Designing an antibody against a bacterial DNA repair protein

Target DNA repair protein, whose residues appear without a prefix: MTQVLSYKNYSAIFHFDAEDHIFVGHLAGITDIVSFHGESRVELIQAFEDAVDGYIELSEKHGVKPQKPYSGR

Starting antibody Fv, with heavy (H:) and light (L:) chains each numbered sequentially: VH: EVQLVQSGAEVKKPGASVKVSCKASGYTFTYYDIHWVRQAPGQGLEWIGGIDPRRGRIFYRRKFQGRVTMTADTSTSTVYMELSSLRSEDTAVYYCARPPEIFINNPGYWGQGTLVTVSS VL: DVQVTQSPSSLSASVGDRVTITCRSSQSISKDNPWDTISWYLHKPGKAPQLLIYEYSKRASGVPDRFSGSGSGTDFTLTISSLQPEDFATYYCQQHRVPYTTFGQGTKVEIK

Here is the predicted structure of the unmutated complex.
């Protein structure tokens, strides 16, 4: 089942992998591939927020403008 | 410059444990996972698992679950991998690796490797 | 767990030859799923592995354009358009299905 998260104007899509018993997600609406995972929803949400914070900070440190999310409706 | 420097070669007996260190420098340690990959003599590369050093979250190939432990020390920018209940088939060169870019999740910067020999 | 299998296990070639290595995944891989990708590595004895191709066809920094990747579904290919002396090595395909990584068994490219 696909579900949506939001943080600092970024969205993420995630699913549960029943074979590996793990949540897997990625940032939506951008071409950069930024993925994250967690064994619980609490871990997944924390991993998502860390991924957003890291994406913004590391992009700026490397002189790369972080992509803004696709303006979805 | 990104560097991963590993501890030296080890010789162990079956049933023992080994702990290999990987010291990172030249980048912000907590922003990248560290992966562990090994190569047994005459064999291909085998991924063992990895660690998110910011949160200490560990993920393993199922084959190694119960025998492998990973820890990270952010004060020294060092990760450790410990493999227990060693068998002769655990003889291999063990590598730590970090992704090459913030947008590339593959192992890209590699340590020099640590030979672990398990013999009776 | 997803598995990847390479073909051939080894080959002999001369400088200037076109070399093709194939990688077959046990499950189909959709390019719509960014958490599941194919990459290629080069590995020489005594050296650390080197990333050549990531996300199917993207060359890593500093990798010459004679290396190219292609494929979809279950079948993926690394091509070396004109083999150079420094290209004699073992090549691995690698599937990254977040957070797990799986290497193929390797293809050894030897001088004829």
């Amino acid at each position: 089942m696909t579900q949506v998260l939001s943080y600092k104007n970024y969205s993420a899509i995630f699913h549960f992998d029943a074979e590996d018993h793990i949540f897997v997600g990625h940032l939506a609406g951008i071409t950069d591939i930024v993925s994250f995972h967690g064994e619980s929803r609490v871990e997944l949400i924390q991993a998502f927020e860390d991924a957003v914070d890291g994406y913004i900070e590391l992009s700026e440190k490397h002189g790369v403008k972080p992509q803004k999310p696709y303006s979805g409706r | 410059e990104v560097q991963l420097v590993q501890s030296g070669a080890e010789v162990k007996k079956p049933g023992a444990s080994v702990k290999v260190s990987c010291k990172a420098s030249g980048y912000t340690f907590t922003y990248y996972d560290i992966h562990w990959v090994r190569q047994a003599p005459g064999q291909g590369l085998e991924w063992i698992g990895g660690i998110d050093p910011r949160r200490g979250r560990i993920f393993y190939r199922r084959k190694f679950q119960g025998r492998v432990t990973m820890t990270a020390d952010t004060s020294t920018s060092t990760v450790y991998m410990e493999l227990s209940s060693l068998r002769s088939e655990d003889t291999a060169v063990y590598y730590c690796a970090r992704p090459p870019e913030i947008f590339i999740n593959n192992p890209g910067y590699w340590g020099q490797g640590t030979l672990v020999t398990v013999s009776s | 767990d997803v598995q990847v299998t390479q073909s051939p296990s080894s080959l002999s070639a001369s400088v200037g030859d076109r070399v093709t290595i194939t990688c077959r995944s046990s499950q189909s891989i959709s390019k719509d799923n960014p958490w599941d990708t194919i990459s290629w590595y080069l590995h020489k004895p005594g050296k650390a592995p080197q990333l050549l191709i990531y996300e199917y066809s993207k060359r890593a920094s500093g990798v010459p354009d004679r290396f190219s990747g292609s494929g979809s579904g279950t079948d993926f290919t690394l091509t070396i358009s004109s083999l150079q002396p420094e290209d004699f090595a073992t090549y691995y395909c690698q599937q990254h299905r977040v957070p797990y990584t799986t290497f193929g068994q390797g293809t050894k490219v030897e001088i004829k």

All structures and binding effects here are computed estimates, and none has been tested experimentally.

1. Q: H:T28 grazes K61, H:F103 rests on Y55, and L:W35 covers H15, V24 and H26. What do H:T28W, H:F103Y and L:W35Y do to binding?

A: They enhance predicted binding, and this variant becomes the working design. H:W28 lies against L58 and K61, while H:Y103 meets D32. L:Y35 keeps the tryptophan's partners, adds G25, and hydrogen-bonds to the H26 side chain and the I13 and H26 backbones. Added packing and polar anchoring plausibly help, though no single mutation can be credited.

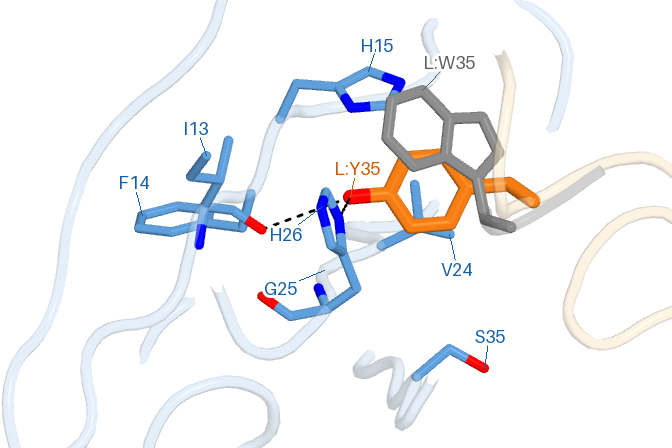
L:W35Y, with the old side chain gray, the new one orange, and target residues including I13, H15, V24 and H26 blue. Throughout, dashed lines are the polar contacts of just the one model drawn; the text counts only contacts that most of the models share.

2. Q: H:R54 forms a salt bridge with D50, H:F59 touches H37, and L:Y35 bonds to I13 and H26. Do H:R54E, H:F59Y and L:Y35H leave binding intact?

A: No, they severely impair predicted binding, and the antibody cannot be placed reliably. Glutamate may repel D50, and histidine may be too short to reproduce tyrosine's hydrogen bonds.

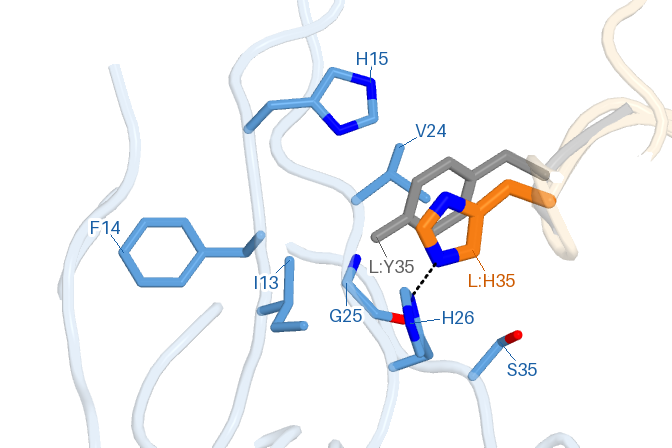
L:Y35H beside target I13, H15, V24 and H26.

3. Q: L:V98 sits against H37. Does the L:V98F variant hold the target as well as the working design?

A: Yes, about as well in the model, and it is not adopted. The ring spans S35, F36 and H37, but backbone hydrogen bonds from H:R57 to H37 and L:Y35 to I13 disappear, perhaps cancelling the gain.

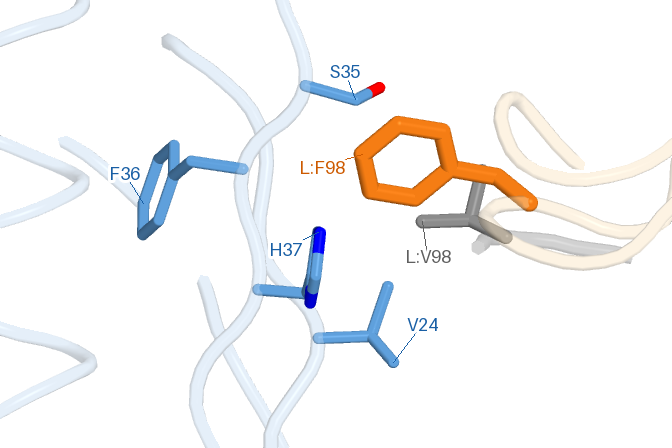
L:V98F beside target V24, S35, F36 and H37.

4. Q: H:Y32 touches L58, H:R57 meets E43 and the H37 backbone, and L:Y100 rests on D20. Do H:Y32P, H:R57K and L:Y100R leave binding unchanged?

A: No, predicted binding goes down. H:K57 forms salt bridges with E39 and E43, as L:R100 does with D20, but proline leaves L58 and neighboring H:Y31 loses E57. The new charge pairs apparently cannot offset a loosened first heavy-chain loop.

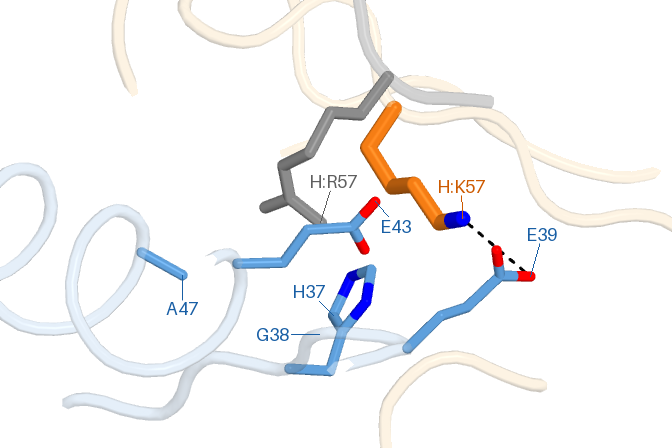
H:R57K beside target H37, E39 and E43.

5. Q: H:W28 contacts L58 and K61, L:R97 pairs with D17, E19 and D20, and L:P99 nestles against I22 and H37. Would adopting H:W28H, L:R97S and L:P99Q improve the working design?

A: No, a large setback is predicted, with no dependable binding arrangement. Removing the positive charge facing that acidic cluster is one likely cause.

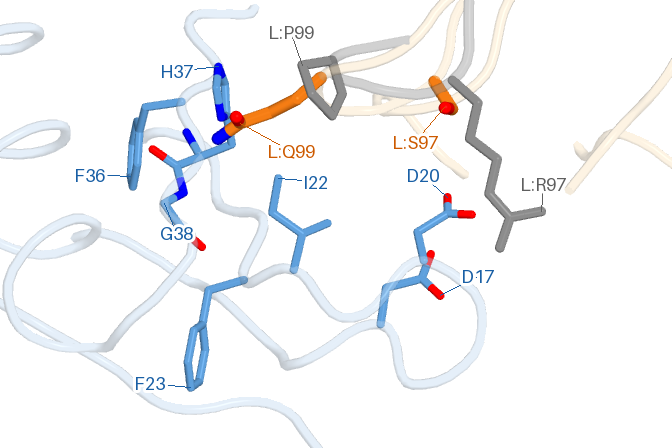
L:P99Q and L:R97S overlaid on the earlier design's pose, with target D17, D20, I22 and H37.

6. Q: H:W28 lies on L58 and K61, H:R57 meets H37 and E43, and L:Y35 grips the strands around H15 and H26. What do H:W28T, H:R57K and L:Y35G do to binding?

A: They impair modeled binding. Threonine and lysine find no lasting partners, and glycine only brushes I33 and S35. Losing two aromatic surfaces probably contributes.

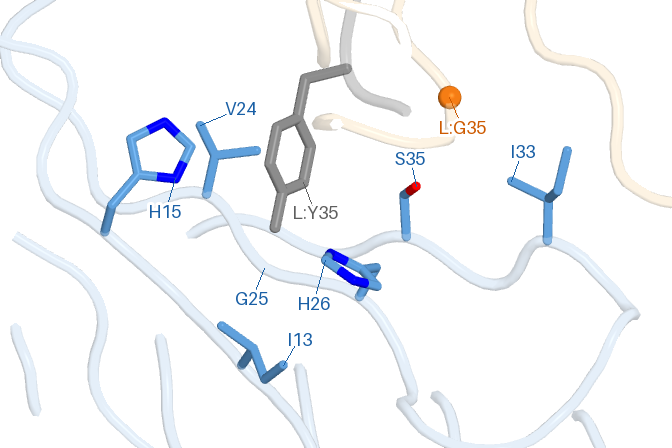
L:Y35G beside target H15, H26, I33 and S35.

7. Q: H:R57 bonds to the H37 backbone and leans on E43. Does H:R57Q leave binding intact?

A: No, it impairs predicted binding. Glutamine hydrogen-bonds to both the backbone and side chain of H37 but no longer touches E43. Arginine's reach and charge may matter more on this acidic surface than an extra hydrogen bond.

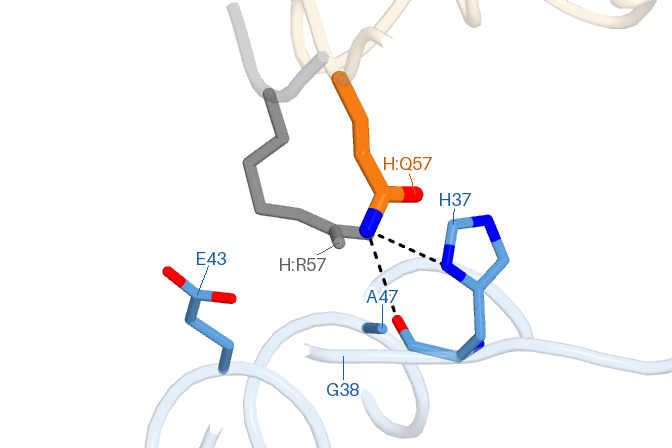
H:R57Q beside target H37, G38, E43 and A47.

8. Q: H:I102 contacts Y55 and L58, H:Y103 meets D32, and L:E55 skims I33. Does a variant with H:I102Y, H:Y103V and L:E55D hold on as well as before?

A: No, it is expected to hold on less well. None of the new residues keeps a stable contact, suggesting that the reshaped third heavy-chain loop fits the target helix poorly.

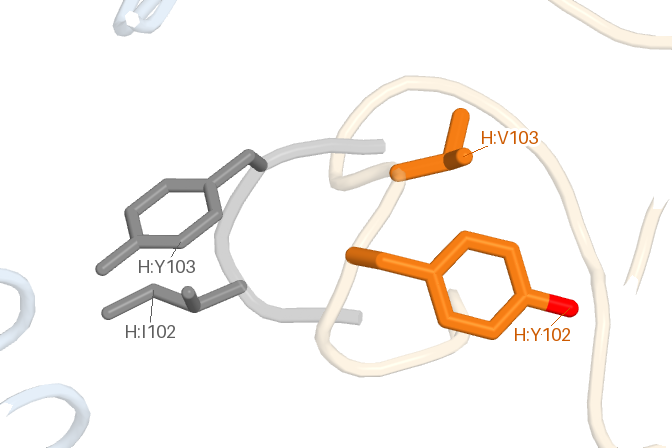
H:I102Y and H:Y103V, with the old binder overlaid on the new pose.

9. Q: H:I58, in the second heavy-chain loop, has no lasting contact with the target. Does H:I58V leave binding unchanged?

A: No, predicted binding goes up, and the mutation joins the working design. Valine also stays clear of the target, so the contacts do not explain the gain.

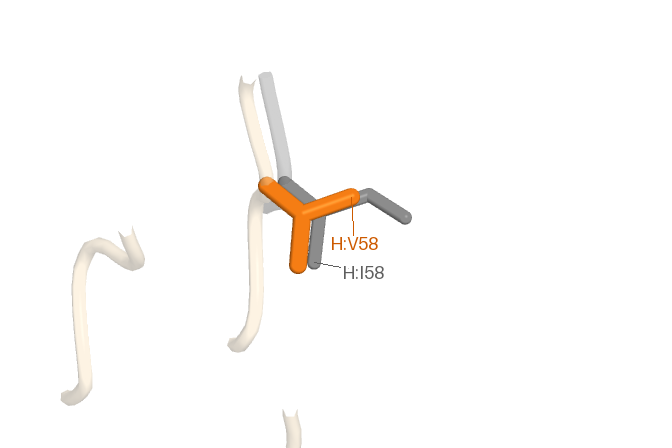
H:I58V, with no target residue near enough to show.

10. Q: H:R57 bonds to H37 and pairs with E43, H:Y103 touches D32, and L:P34 rests on H26. Would switching to H:R57Y, H:Y103L and L:P34T improve the working design?

A: No, the prediction is a major setback, without a trustworthy pose. Losing the arginine may contribute, as in round 7, but the three effects cannot be separated.

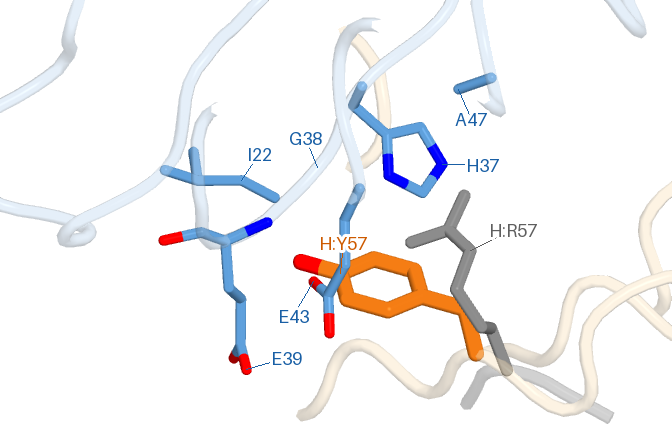
H:R57Y beside target H37, E39 and E43.

11. Q: H:Y32 touches L58, L:D36 has no regular partner, and L:V98 meets H37. What do H:Y32H, L:D36Y and L:V98F do to binding?

A: They enhance predicted binding, and all three are carried forward. H:H32 keeps L58, L:Y36 stays unengaged, and L:F98 covers S35, F36 and H37. Framework H:R62 gains a salt bridge to D20, while H:I102 leaves Y55 and L58. Since L:V98F alone is neutral in round 3, the gain probably depends on the other changes around it.

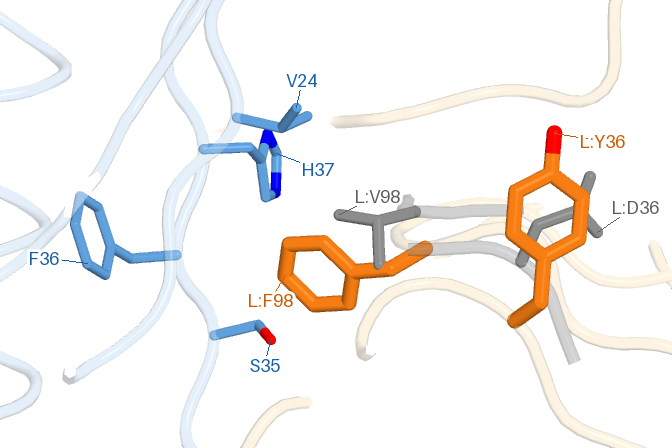
L:V98F and L:D36Y, with target V24, S35, F36 and H37.

12. Q: H:H32 sits against L58. Does H:H32D leave binding intact?

A: No, it sharply impairs computed binding. Aspartate loses L58, and the bridge from H:R62 to D20 also goes. A short, charged side chain seems a poor substitute for a ring beside leucine, especially on an acidic helix.

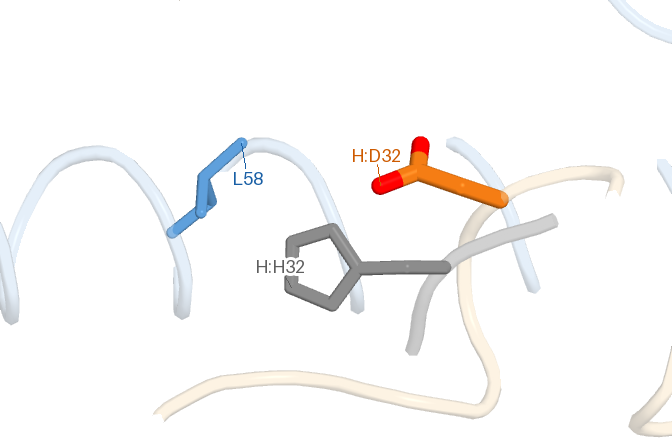
H:H32D beside target L58.

13. Q: H:Y31 lies across G54, E57 and L58 and hydrogen-bonds to E57. Does the H:Y31D variant hold the target as well as before?

A: No, its predicted hold is far weaker. Aspartate touches L58 and pairs with K61 but gives up G54 and E57, while H:H32 loses L58. Glycine leaves room on a helix for a broad ring, and a salt bridge apparently cannot replace that fit.

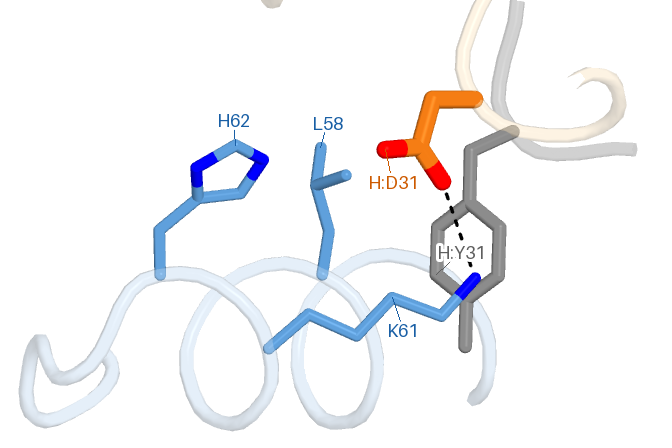
H:Y31D with target L58, K61 and H62, the old binder overlaid on the new pose.

14. Q: H:Y31 bonds to E57, L:Y35 bonds to H26, and L:Y100 rests on D20 and I22. Do H:Y31K, L:Y35I and L:Y100W leave binding unchanged?

A: No, predicted binding drops steeply, and no reliable complex emerges. Removing hydrogen-bonding rings from both the helix and strand contacts may leave too little to anchor the antibody.

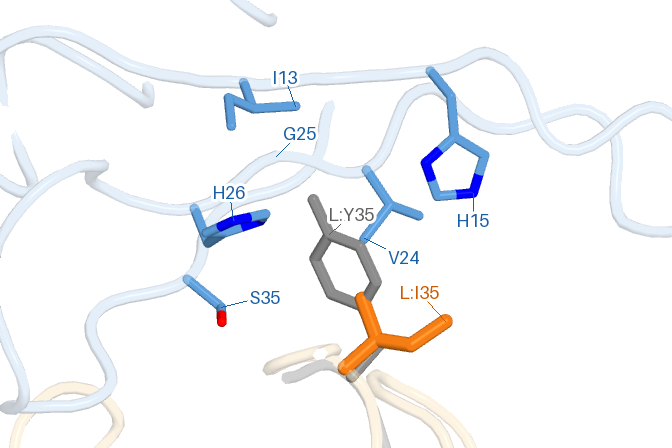
L:Y35I beside target H15, V24, G25 and H26.

15. Q: H:Y31 covers G54, E57 and L58, H:Y103 meets D32 and Y55, and L:Y35 spans H15 and V24 through H26. Would H:Y31R, H:Y103T and L:Y35V improve the working design?

A: No, they are a large setback in the model. Arginine keeps G54, pairs with E57 and bonds to the D50 backbone, but threonine merely grazes D32 and L58, and valine retains only V24. The lost aromatic packing likely outweighs the favorable charge.

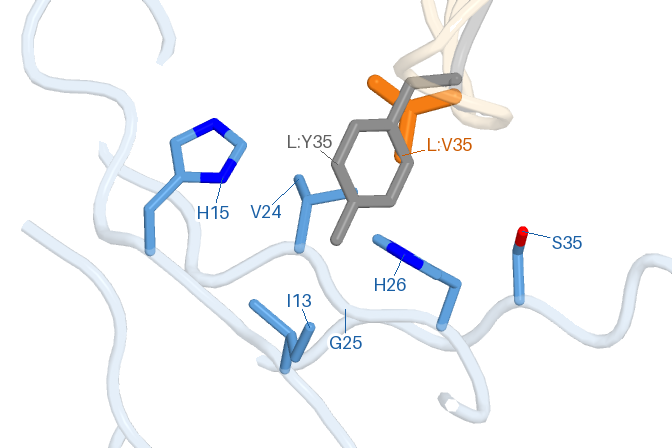
L:Y35V beside target H15, V24, G25 and H26.

16. Q: H:W28 contacts E57 and K61, H:Y103 meets D32 and Y55, and L:P99 touches I22 and H37. What do H:W28Y, H:Y103R and L:P99S do to binding?

A: They greatly impair predicted binding. H:R103 keeps both partners, adding a salt bridge to D32 and a hydrogen bond to S59. L:S99 bonds to H37 but loses I22, H:Y28 disengages, and H:Y31 and H:H32 shed helix contacts. Polar gains again seem insufficient to repay lost packing.

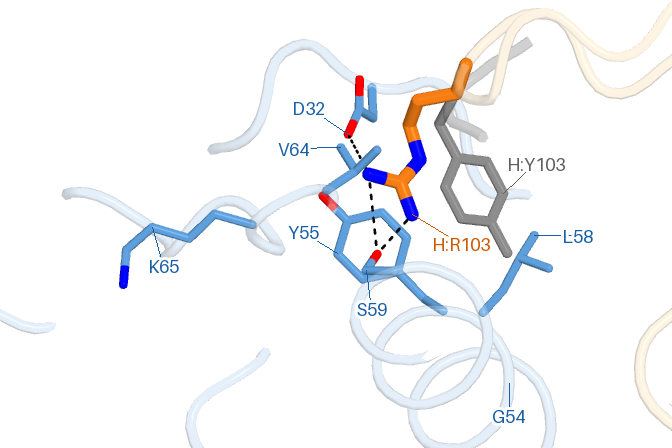
H:Y103R beside target D32, Y55, L58 and S59.

17. Q: H:Y31 covers G54 and bonds to E57, H:F59 rests on H37, and L:Y35 bonds to H26. Do H:Y31W, H:F59W and L:Y35V leave binding intact?

A: No, modeled binding suffers badly. H:W31 touches E57 and L58, H:W59 keeps H37, and L:V35 meets V24 and H26. Both tyrosines' hydrogen bonds are gone, suggesting that hydrophobic contact alone is inadequate.

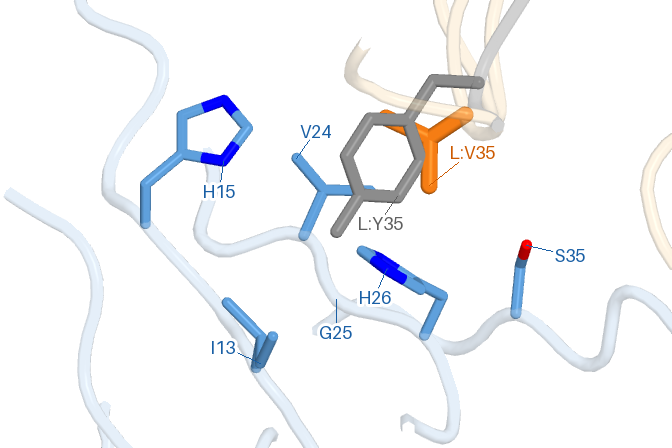
L:Y35V with target I13, H15, V24 and H26.

18. Q: H:Y31 bonds to E57, H:R55 touches Q46 and pairs with D50, and L:Y35 bonds to H26. Does a variant with H:Y31D, H:R55N and L:Y35G hold on as well as before?

A: No, it is predicted to hold on far less well, and the pose shifts. Aspartate engages L58, K61 and H62, asparagine hydrogen-bonds to D50, and glycine has no stable partner. H:Y31D is very costly alone in round 13, so it could explain much of this.

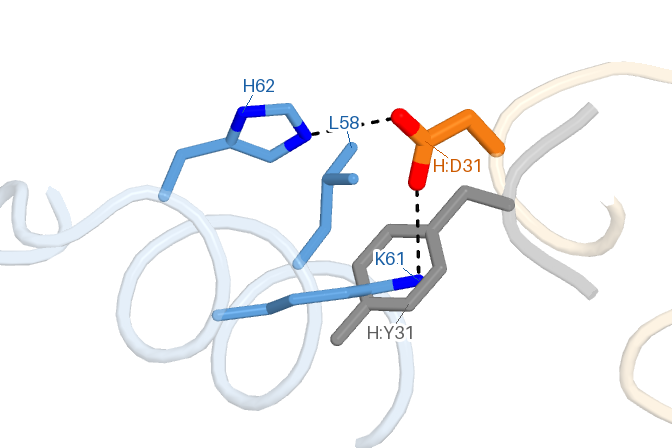
H:Y31D near target L58, K61 and H62, with the old binder superimposed on the new pose.

The best design comes from round 11 and is predicted to bind far better than the start. It carries H:T28W, H:Y32H, H:I58V, H:F103Y, L:W35Y, L:D36Y and L:V98F.

Final sequence: VH: EVQLVQSGAEVKKPGASVKVSCKASGYWFTYHDIHWVRQAPGQGLEWIGGIDPRRGRVFYRRKFQGRVTMTADTSTSTVYMELSSLRSEDTAVYYCARPPEIYINNPGYWGQGTLVTVSS VL: DVQVTQSPSSLSASVGDRVTITCRSSQSISKDNPYYTISWYLHKPGKAPQLLIYEYSKRASGVPDRFSGSGSGTDFTLTISSLQPEDFATYYCQQHRFPYTTFGQGTKVEIK

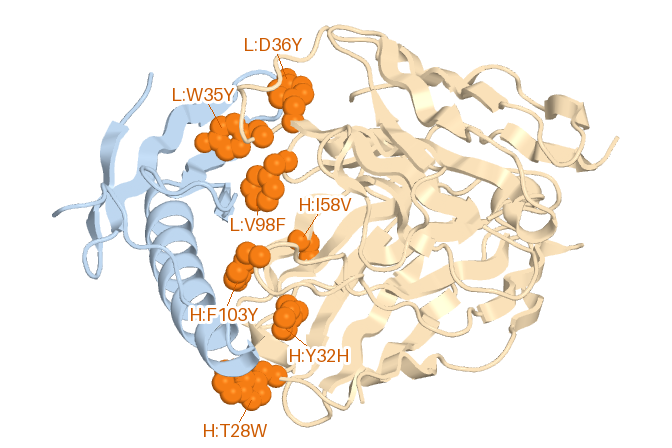
The final complex, with the target pale blue, the binder pale orange, and side chains that differ from the start as orange spheres.

The predictions favor rings on two target surfaces. Along the helix from G54 to K61, these are H:W28, H:Y31, H:H32 and H:Y103, with H:I104 adding contact at L58 and H62. On the strands, L:Y35 both packs and hydrogen-bonds at H26, while H:F59, L:F98 and L:P99 surround H37. Arginines suit the acidic patches, with L:R97 facing D17, E19 and D20, H:R62 facing D20, and H:R55 facing D50.

Single mutations most directly support H:Y31, H:H32, H:R57 and, for unexplained reasons, H:V58, while the other preferences rest on combined changes or contacts alone. The models argue against aspartate in place of H:Y31 or H:H32, smaller side chains in place of L:Y35, and giving up close ring packing for additional salt bridges.